Nanobody variants against a carrier domain-containing protein

Target, a carrier domain-containing protein or one domain of it: MASDRDELINQLTEFIQERLLAEPDAQGIAPDTPLLEWGILTSINTAQLLTFIRDELGTNIPPTELTGTNFQNLDSITDLLLSLRTPAH

Starting binder, a nanobody (VHH) of 116 residues: QLQLVESGGGLVQAGGSMRLSCAASGTIGDYSVGWHRQAPGKQRELVAKILIPFIDYDDSVKGRFTISRDNTKNTVYLQMNSLKVEDTAVYYCAAYLGRPGGEEYWGQGTQVTVSS

Predicted structure:
């Protein structure tokens, strides 16, 4: 059974590969692929990614969490999303 | 060739504020721009970095320093508040492309001295 983490990584991977990347290359990205360092995330497609996260995944990312550390790869993005979905008590 | 010129440094009392400017000779577009500092006898360290919309800070300056960018002026700013003596250093502006083999450009530095 897939975990919430695995499900989020799959949804983000699918979005980036199918909706953001122009190439029909199905080689894909891995959870540790350096999205910022390799230029996969740019100013324009970052805006599209944030819209997807808000509208389809139901999470608003506070501006203070928009850091290169948090968006360096899918692992870091997923960790951020999980932390925002389960507020500590 | 991108040229970077820092300004705004000087002497300030602890608890005070200072704003540094880094003016670029051309469009800084997709460059990541950062402020680094080097205190006497220490290694140069990253203080703050901006690649819109992403901003990163060293833990020692979070809540006190703010980096911002004005694309119409090709200028990046570092607003430094609640300054401490340990913030004394030469501050350098650097610009680089966030991809392998990307070009890297550095300014000459501006001295910031915080007196107690």
């Amino acid at each position: 059974m897939a975990s919430d983490r695995d499900e989020l990584i799959n949804q983000l991977t699918e979005f980036i590969q199918e909706r953001l990347l122009a190439e029909p290359d199905a080689q894909g990205i891995a959870p540790d692929t350096p999205l910022l360092e390799w230029g996969i995330l740019t100013s324009i497609n970052t805006a599209q990614l944030l819209t997807f996260i808000r509208d389809e995944l139901g999470t608003n990312i506070p501006p203070t969490e928009l850091t290169g550390t948090n968006f360096q790869n899918l692992d870091s993005i997923t960790d951020l999303l999980l932390s925002l979905r389960t507020p500590a008590h | 060739q991108l040229q970077l010129v820092e300004s705004g440094g000087g002497l300030v009392q602890a608890g005070g504020s200072m704003r540094l400017s880094c003016a670029a000779s051309g469009t800084i577009g997709d460059y990541s721009v950062g402020w680094h500092r080097q205190a006497p006898g220490k290694q140069r360290e990253l203080v703050a970095k901006i690649l819109i919309p992403f901003i990163d800070y060293d833990d020692s300056v979070k809540g006190r320093f703010t980096i911002s960018r004005d694309n119409t002026k090709n200028t990046v700013y570092l607003q430094m508040n609640s300054l401490k003596v340990e913030d004394t250093a030469v501050y350098y502006c650097a610009a680089y492309l966030g991809r392998p083999g990307g070009e890297e450009y550095w300014g000459q530095g501006t001295q910031v001295t915080v007196s107690s």

The site on the target combines the helical residues Leu36, Glu37, Trp38, Ser43, Thr46, Leu50, Gly68, Thr69 and Phe71 with the loop residues Gly39, Leu41, Thr42, Leu66 and Thr67. Numbering runs sequentially along each chain and follows no antibody scheme.

All structures and binding changes here are computed predictions, and none is measured. Each round applies one or more edits to the baseline, meaning the best binder so far.

Round 1 changes Phe54 to Pro in the binder's CDR2. The variant is predicted to bind the target worse than the starting design. Neither has a dependable modelled position on the target, so no particular contact explains the drop. Proline both removes an aromatic ring and restricts the backbone, and either could matter. Phe54 stays.

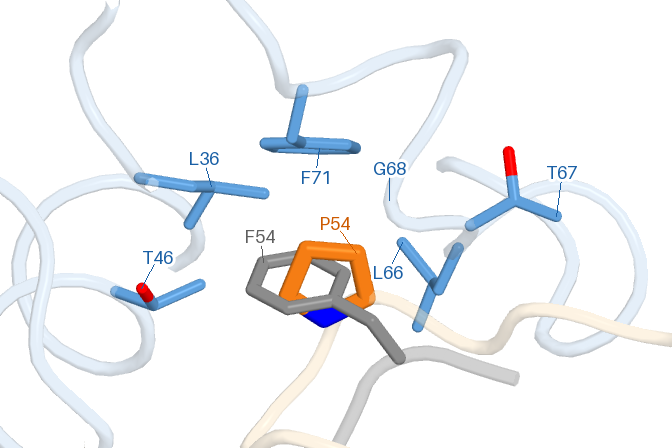
Phe54 to Pro, with the old side chain in gray, the new one in orange, and target residues including Leu36, Leu66 and Phe71 in blue. Each close-up shows one of several predicted models, with close polar atoms joined by dashes; the text counts only contacts that most of the models share.

Round 2 changes Gly98 to Trp in CDR3. Introduced into this binder, the edit has essentially no effect on predicted binding. Placement is uncertain before and after, so there is no telling whether the large indole ring reaches the target. The baseline keeps Gly98.

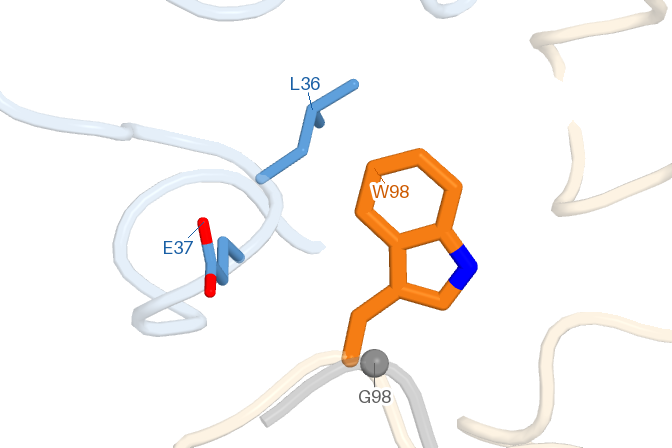
Gly98 to Trp, beside target Leu36 and Glu37.

Round 3 changes Phe54 to Gln. This variant is expected to bind the target less tightly than the baseline. Again there are no reliable contacts to compare. Glutamine is polar and lacks proline's backbone restriction, which suggests that losing the phenyl ring is costly in itself. The edit is dropped.

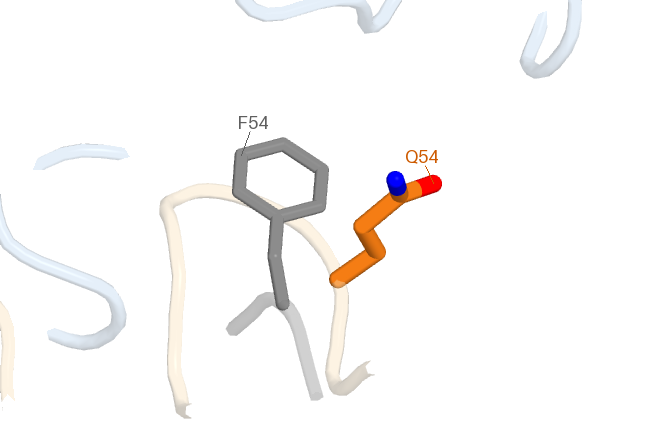
Phe54 to Gln, with the old binder laid onto the new pose and no target residue near enough to draw.

Round 4 makes two CDR2 edits, Pro53 to His and Phe54 to His. In the prediction, this variant binds the target less tightly than the baseline. Its docking remains unresolved. Histidine is aromatic but smaller and more polar than phenylalanine, so it may be a poor substitute at 54, although the edit at 53 could also be responsible. Neither is kept.

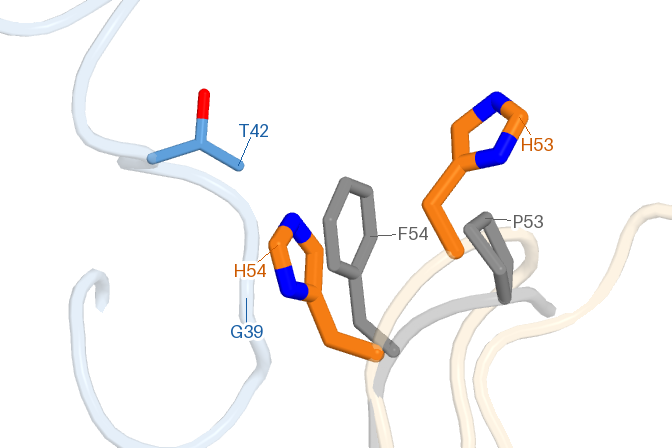
Pro53 to His and Phe54 to His near target Gly39 and Thr42, with the old binder laid onto the new pose.

Round 5 combines Gly98 to Trp with Arg99 to Lys in CDR3. With these edits, computed binding comes out about equal to the baseline's. The complex is still too uncertain to read. Since Trp98 alone is neutral, exchanging one positive side chain for another at 99 appears to matter little in this background. The baseline is unchanged.

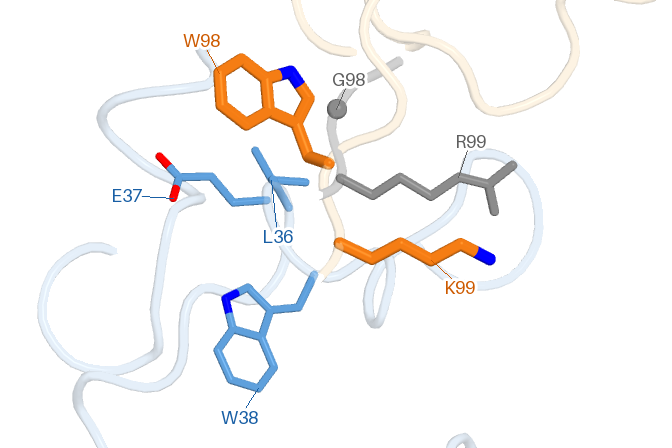
Gly98 to Trp and Arg99 to Lys, with target Leu36, Glu37 and Trp38.

Round 6 changes Asp56 to Lys in CDR2 and Arg99 to Asp in CDR3. According to the prediction, the variant binds the target worse than the baseline. Each edit reverses a charge while the pair leaves the net charge intact, so local chemistry presumably matters. Without a trustworthy pose or separate edits, the loss cannot be assigned to either position. Both are dropped.

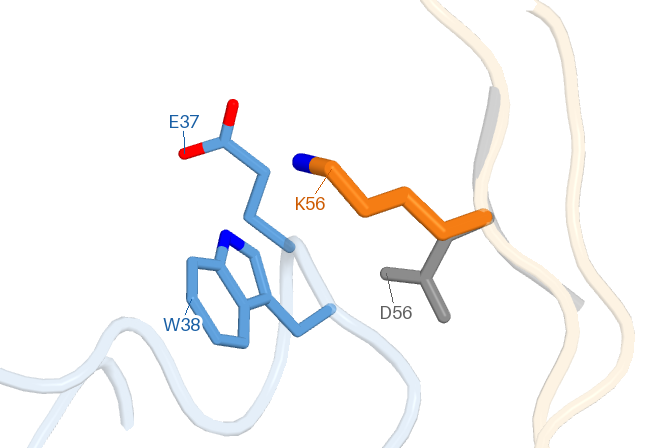
Asp56 to Lys near target Glu37 and Trp38, with the old binder laid onto the new pose.

Round 7 changes Phe54 to Thr. The variant is predicted to bind the target worse than the baseline. No settled binding mode emerges to explain this. Threonine is short, branched and partly polar, and it plausibly offers too little nonpolar surface to replace the ring. Phe54 stays.

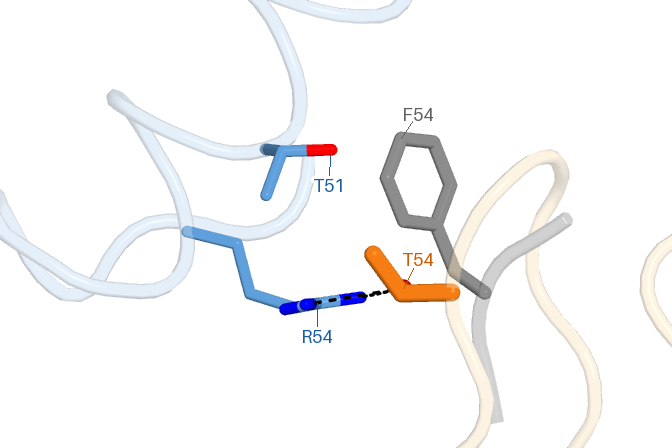
Binder Phe54 to Thr near the target's Thr51 and Arg54, with the old binder laid onto the new pose.

Round 8 changes Phe54 to Gly. In this binder, the edit impairs predicted binding and is not kept. Contacts remain undefined, but glycine removes the side chain altogether and loosens the backbone. With rigid, polar and flexible replacements all faring worse, the simplest inference is that position 54 needs a large hydrophobic side chain.

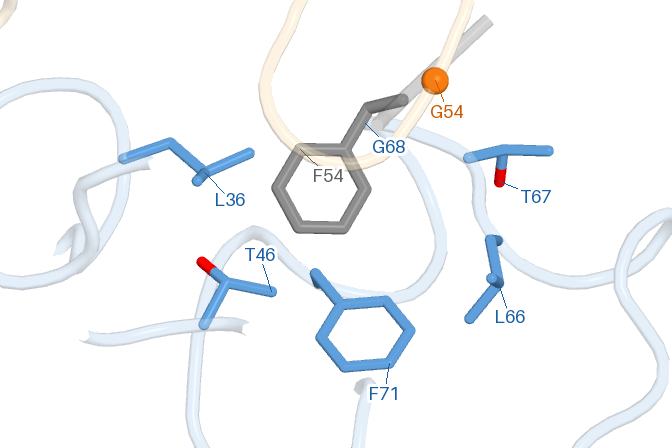
Phe54 to Gly, among target residues including Leu36, Thr46, Leu66 and Phe71.

Round 9 changes Pro53 to Ile in CDR2. This variant is expected to bind the target more tightly than the baseline. The binder now takes up a credible pose, in which Ile53 grazes target Thr46, Leu50 and Leu66. An aliphatic side chain suits those leucines and the threonine's methyl group. The contact is light, however, so part of the benefit may come from releasing proline's hold on the backbone next to binder Phe54. The Ile53 variant becomes the baseline.

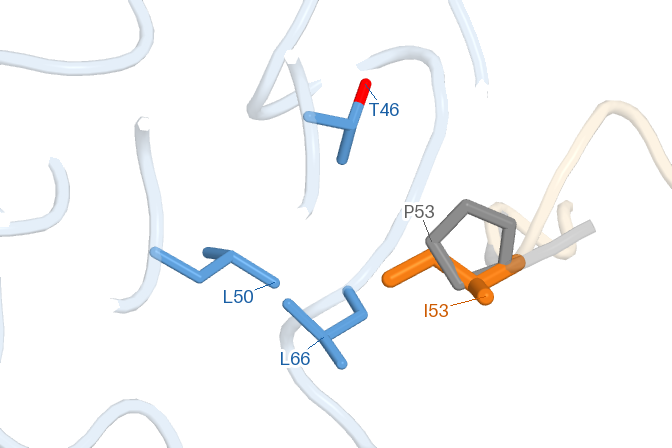
Pro53 to Ile, with target Thr46, Leu50 and Leu66.

Round 10 changes Ile53 to Thr and Asp56 to His. As modelled, this variant binds the target far less tightly than the baseline. In the baseline, Asp56 rests against target Thr67 and Gly68 and hydrogen bonds to the backbone of Gly68 and Thr69, as well as to the Thr69 side chain. The variant no longer has a definite placement.

A compact carboxylate is well suited to accepting hydrogen bonds from backbone amides and a hydroxyl, an arrangement histidine would struggle to copy. Threonine at 53 also brings a polar group to a mostly nonpolar spot. Either edit could account for the loss, and both are dropped.

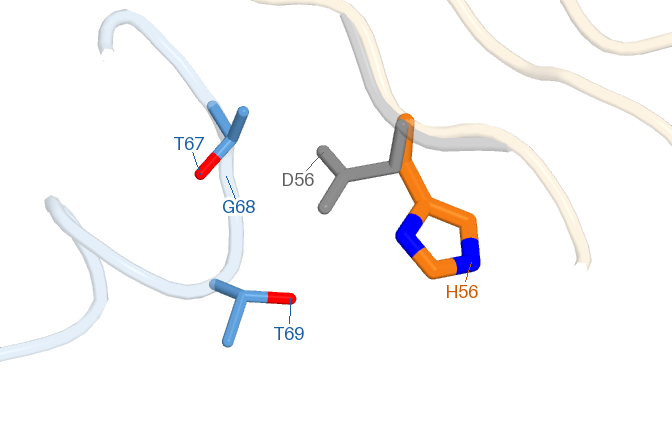
Asp56 to His beside target Thr67, Gly68 and Thr69, with the variant laid onto the earlier design's pose.

Round 11 changes Tyr96 to Arg in CDR3. With this edit, computed binding comes out stronger than for the baseline. Tyr96 has no consistent contact with the target, whereas Arg96 just reaches target Glu37. Attraction between the opposite charges is a reasonable guess, but so faint a contact does not establish a salt bridge or fully explain the gain. Arg96 joins Ile53 in the baseline.

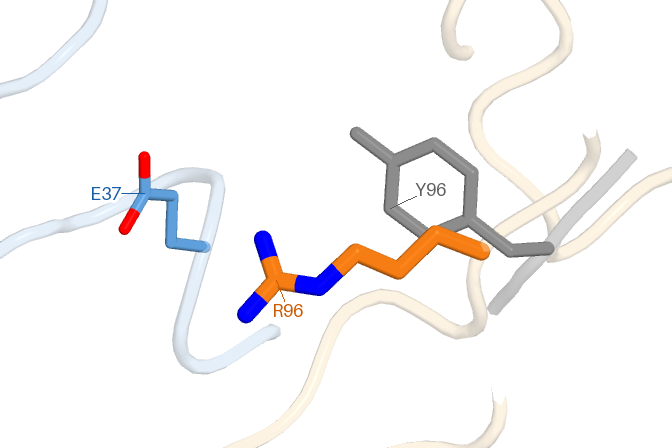
Tyr96 to Arg, with target Glu37.

Round 12 changes Arg96 to Thr and Gly98 to Pro. According to the prediction, the variant binds the target better than the baseline. Thr96 gives up the marginal contact with target Glu37, and Pro98 keeps the main-chain hydrogen bond that Gly98 makes to the backbone of target Gly39. The contacts alone therefore do not explain the improvement.

Proline can still accept a hydrogen bond through its carbonyl, and it may hold CDR3 in a suitable shape where glycine leaves it mobile. Neither edit is tried alone, so the credit belongs to the pair. The baseline now carries Ile53, Thr96 and Pro98.

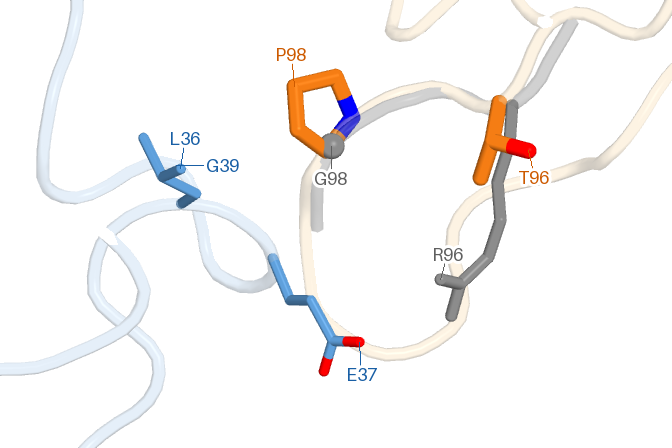
Arg96 to Thr and Gly98 to Pro, with target Leu36, Glu37 and Gly39.

Round 13 changes Pro100 to Phe and Gly102 to Glu, both in CDR3. The variant is predicted to bind the target far worse than the baseline. Phe100 lies against target Trp38, as Pro100 does, and position 102 makes no lasting contact in either form, so the contacts leave the loss unexplained. Replacing a proline and a glycine could alter the loop's shape, and an added negative charge may be unwelcome near an acidic target. Neither edit is kept.

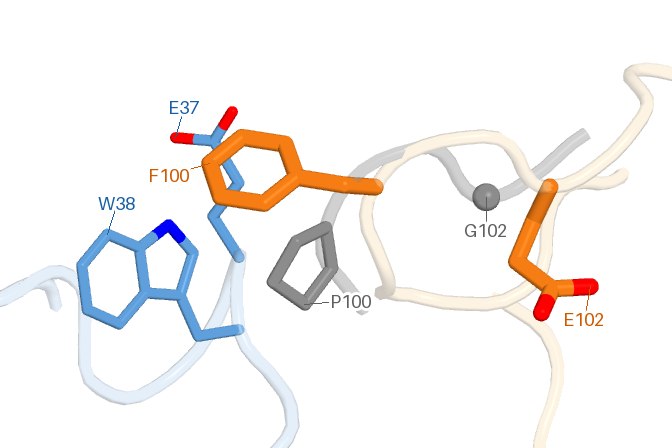
Pro100 to Phe and Gly102 to Glu, with target Glu37 and Trp38.

Round 14 changes Ile52 to Arg in CDR2. Introduced into the baseline, the edit leaves predicted binding about the same. Ile52 sits against target Thr42, Ser43 and Thr46. Arg52 retains the packing with Thr42 and Ser43, loses Thr46, and adds a hydrogen bond to the backbone of target Leu41. The new bond may roughly repay the lost packing. Ile52 stays.

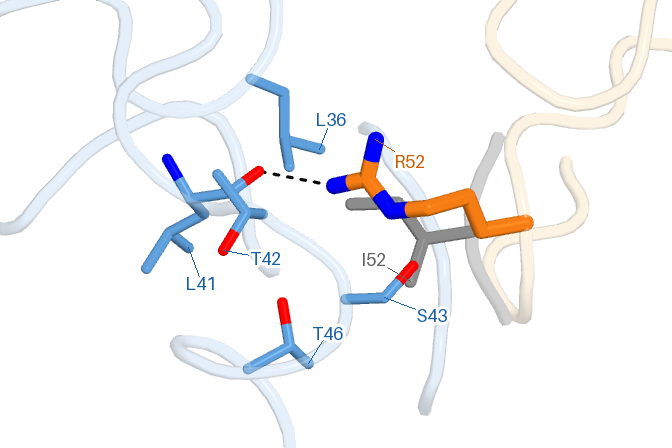
Ile52 to Arg, with target residues including Leu41, Thr42, Ser43 and Thr46.

Round 15 changes Pro98 to Tyr and Arg99 to Ile. This variant is expected to bind the target much less tightly than the baseline. Before the edits, Pro98 and Arg99 form backbone-to-backbone hydrogen bonds with target Gly39 and Glu37, respectively. Afterwards the binder cannot be placed reliably. Such bonds depend on loop geometry, which could be upset by losing proline, adding a bulky ring or introducing a beta-branched isoleucine. These effects are not separated, and both edits are dropped.

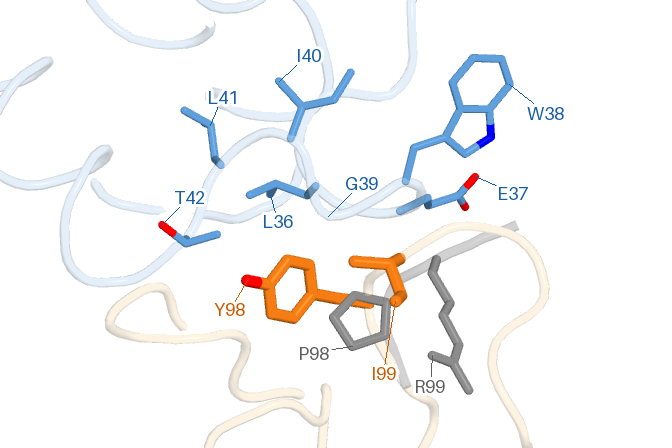
Pro98 to Tyr and Arg99 to Ile along target Leu36 through Thr42, with the variant laid onto the earlier design's pose.

Round 16 changes Leu51 to Trp and Ile53 to Ser in CDR2. In the prediction, this variant binds the target far less tightly than the baseline. In the current baseline, Leu51 is nestled against target Leu36 and Ile53 against target Thr46, while the variant's docking is uncertain. Tryptophan may be too large for the place leucine fills, and serine may be too small and polar to replace isoleucine. The share of each is unknown, and the baseline stands.

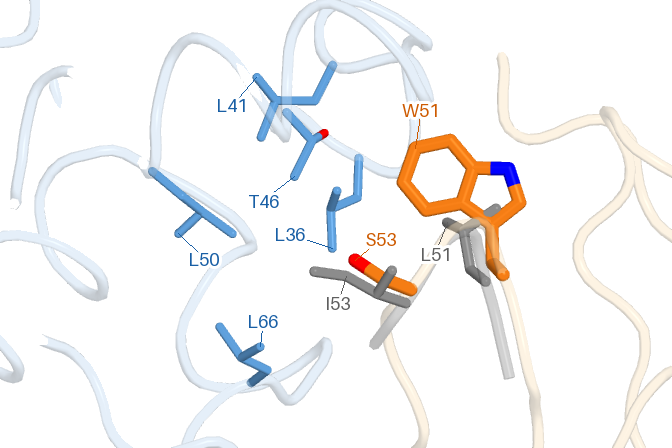
Leu51 to Trp and Ile53 to Ser, with target Leu36, Leu41, Thr46, Leu50 and Leu66.

Round 17 changes Pro100 to Ala. With this edit, computed binding comes out much weaker than for the baseline. The packing against target Trp38 disappears, and Ala100 only brushes target Glu37. Proline rings often stack favorably on aromatic side chains, and they also stiffen loops. Phenylalanine keeps the Trp38 contact in round 13, yet that double variant also fares poorly, so proline's shape may count along with its surface. Pro100 stays.

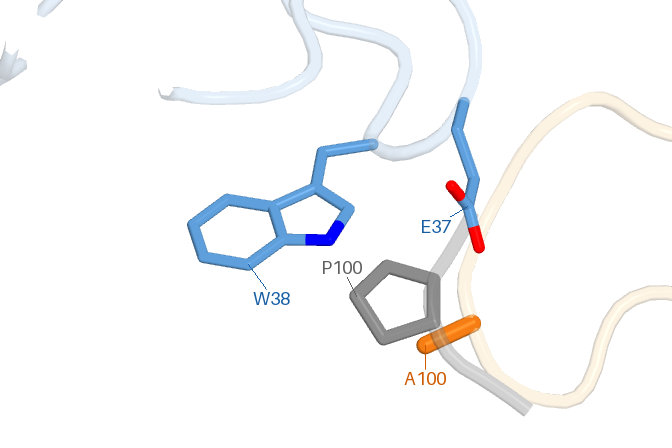
Pro100 to Ala, with target Glu37 and Trp38.

Round 18 changes Ile55 to Pro in CDR2. According to the prediction, the variant binds the target far worse than the baseline. The main chain of Ile55 hydrogen bonds to that of target Leu66, whereas Pro55 pairs with target Gly68 instead. Elsewhere, binder Asp56 loses its packing against target Thr67, binder Ile52 gains packing with target Leu41, and binder Asp30 gains hydrogen bonds to the backbone and side chain of target Ser43.

Proline has no amide hydrogen to donate and allows few backbone angles, so it probably breaks the original pairing and shifts the binder. The added contacts evidently do not compensate. The edit is dropped.

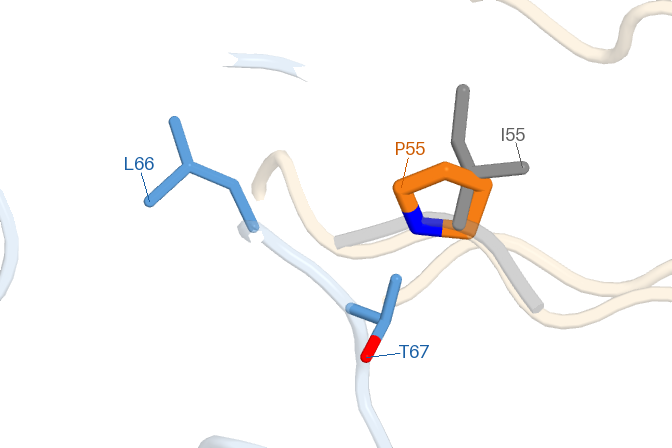
Ile55 to Pro, with target Leu66 and Thr67.

Round 19 changes Ile52 to Thr. The variant is predicted to bind the target worse than the baseline. Thr52 still meets target Thr42 and Ser43 but no longer reaches Thr46. Arginine loses the same contact with no clear penalty while adding a hydrogen bond, so the shorter threonine may suffer because it supplies nothing in exchange. Ile52 stays.

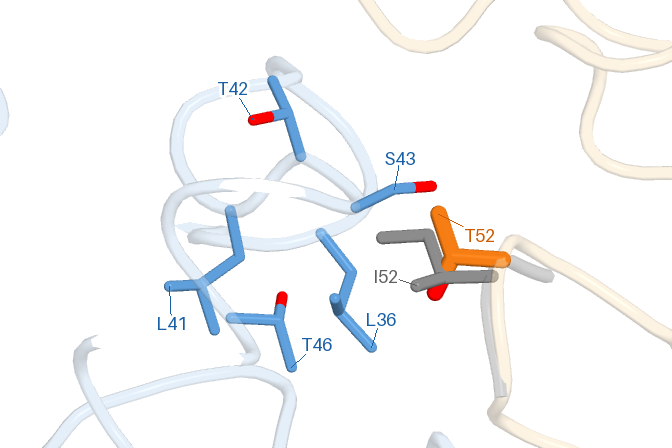
Ile52 to Thr, with target residues including Thr42, Ser43 and Thr46.

The best design overall is the baseline from round 12, which differs from the start by Pro53 to Ile, Tyr96 to Thr and Gly98 to Pro. Its predicted binding is far better than that of the starting design, and its interface is modelled with moderate confidence.

Final sequence: QLQLVESGGGLVQAGGSMRLSCAASGTIGDYSVGWHRQAPGKQRELVAKILIIFIDYDDSVKGRFTISRDNTKNTVYLQMNSLKVEDTAVYYCAATLPRPGGEEYWGQGTQVTVSS

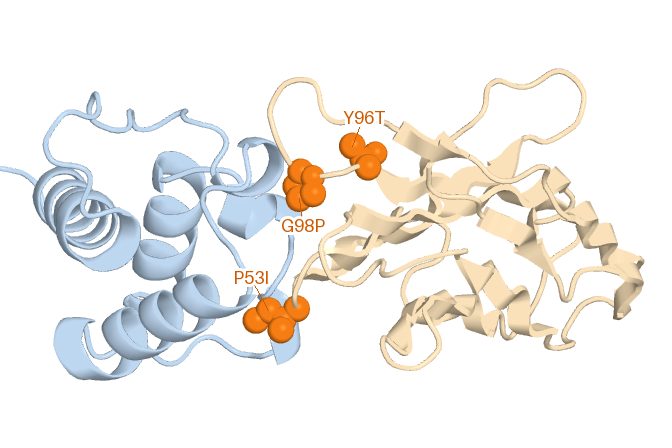
The whole final complex, with the target in pale blue, the binder in pale orange and the side chains that differ from the start as orange spheres.

For this target, the predictions favor a binder whose interface runs through CDR2 positions 51 to 56 and CDR3 positions 98 to 100. In CDR2 they favor a large hydrophobic ring at 54, where phenylalanine in the final model lies against target Leu36, Thr46, Leu66, Thr67 and Phe71. Aliphatic side chains precede it, with Leu51 on target Leu36, Ile52 across target Thr42, Ser43 and Thr46, and Ile53 on target Thr46. Isoleucine is preferred to proline at 53, and arginine is tolerated at 52. Position 55 appears to need a backbone that can pair with target Leu66, and position 56 a compact acceptor such as aspartate facing target Gly68 and Thr69.

In CDR3, the predictions favor a loop that presents the backbone of 98 and 99 to target Gly39 and Glu37 and sets Pro100 against target Trp38. Thr96 and Pro98 are supported as a pair, and position 96 need not touch the target.

The single edits to avoid, by these predictions, are small or polar residues at 54, proline at 54 or 55, threonine at 52 and alanine at 100. With less certainty, because the evidence comes from paired edits, they also disfavor tryptophan at 51, polar residues at 53, lysine or histidine at 56, aspartate at 99, Tyr98 with Ile99, and Phe100 with Glu102.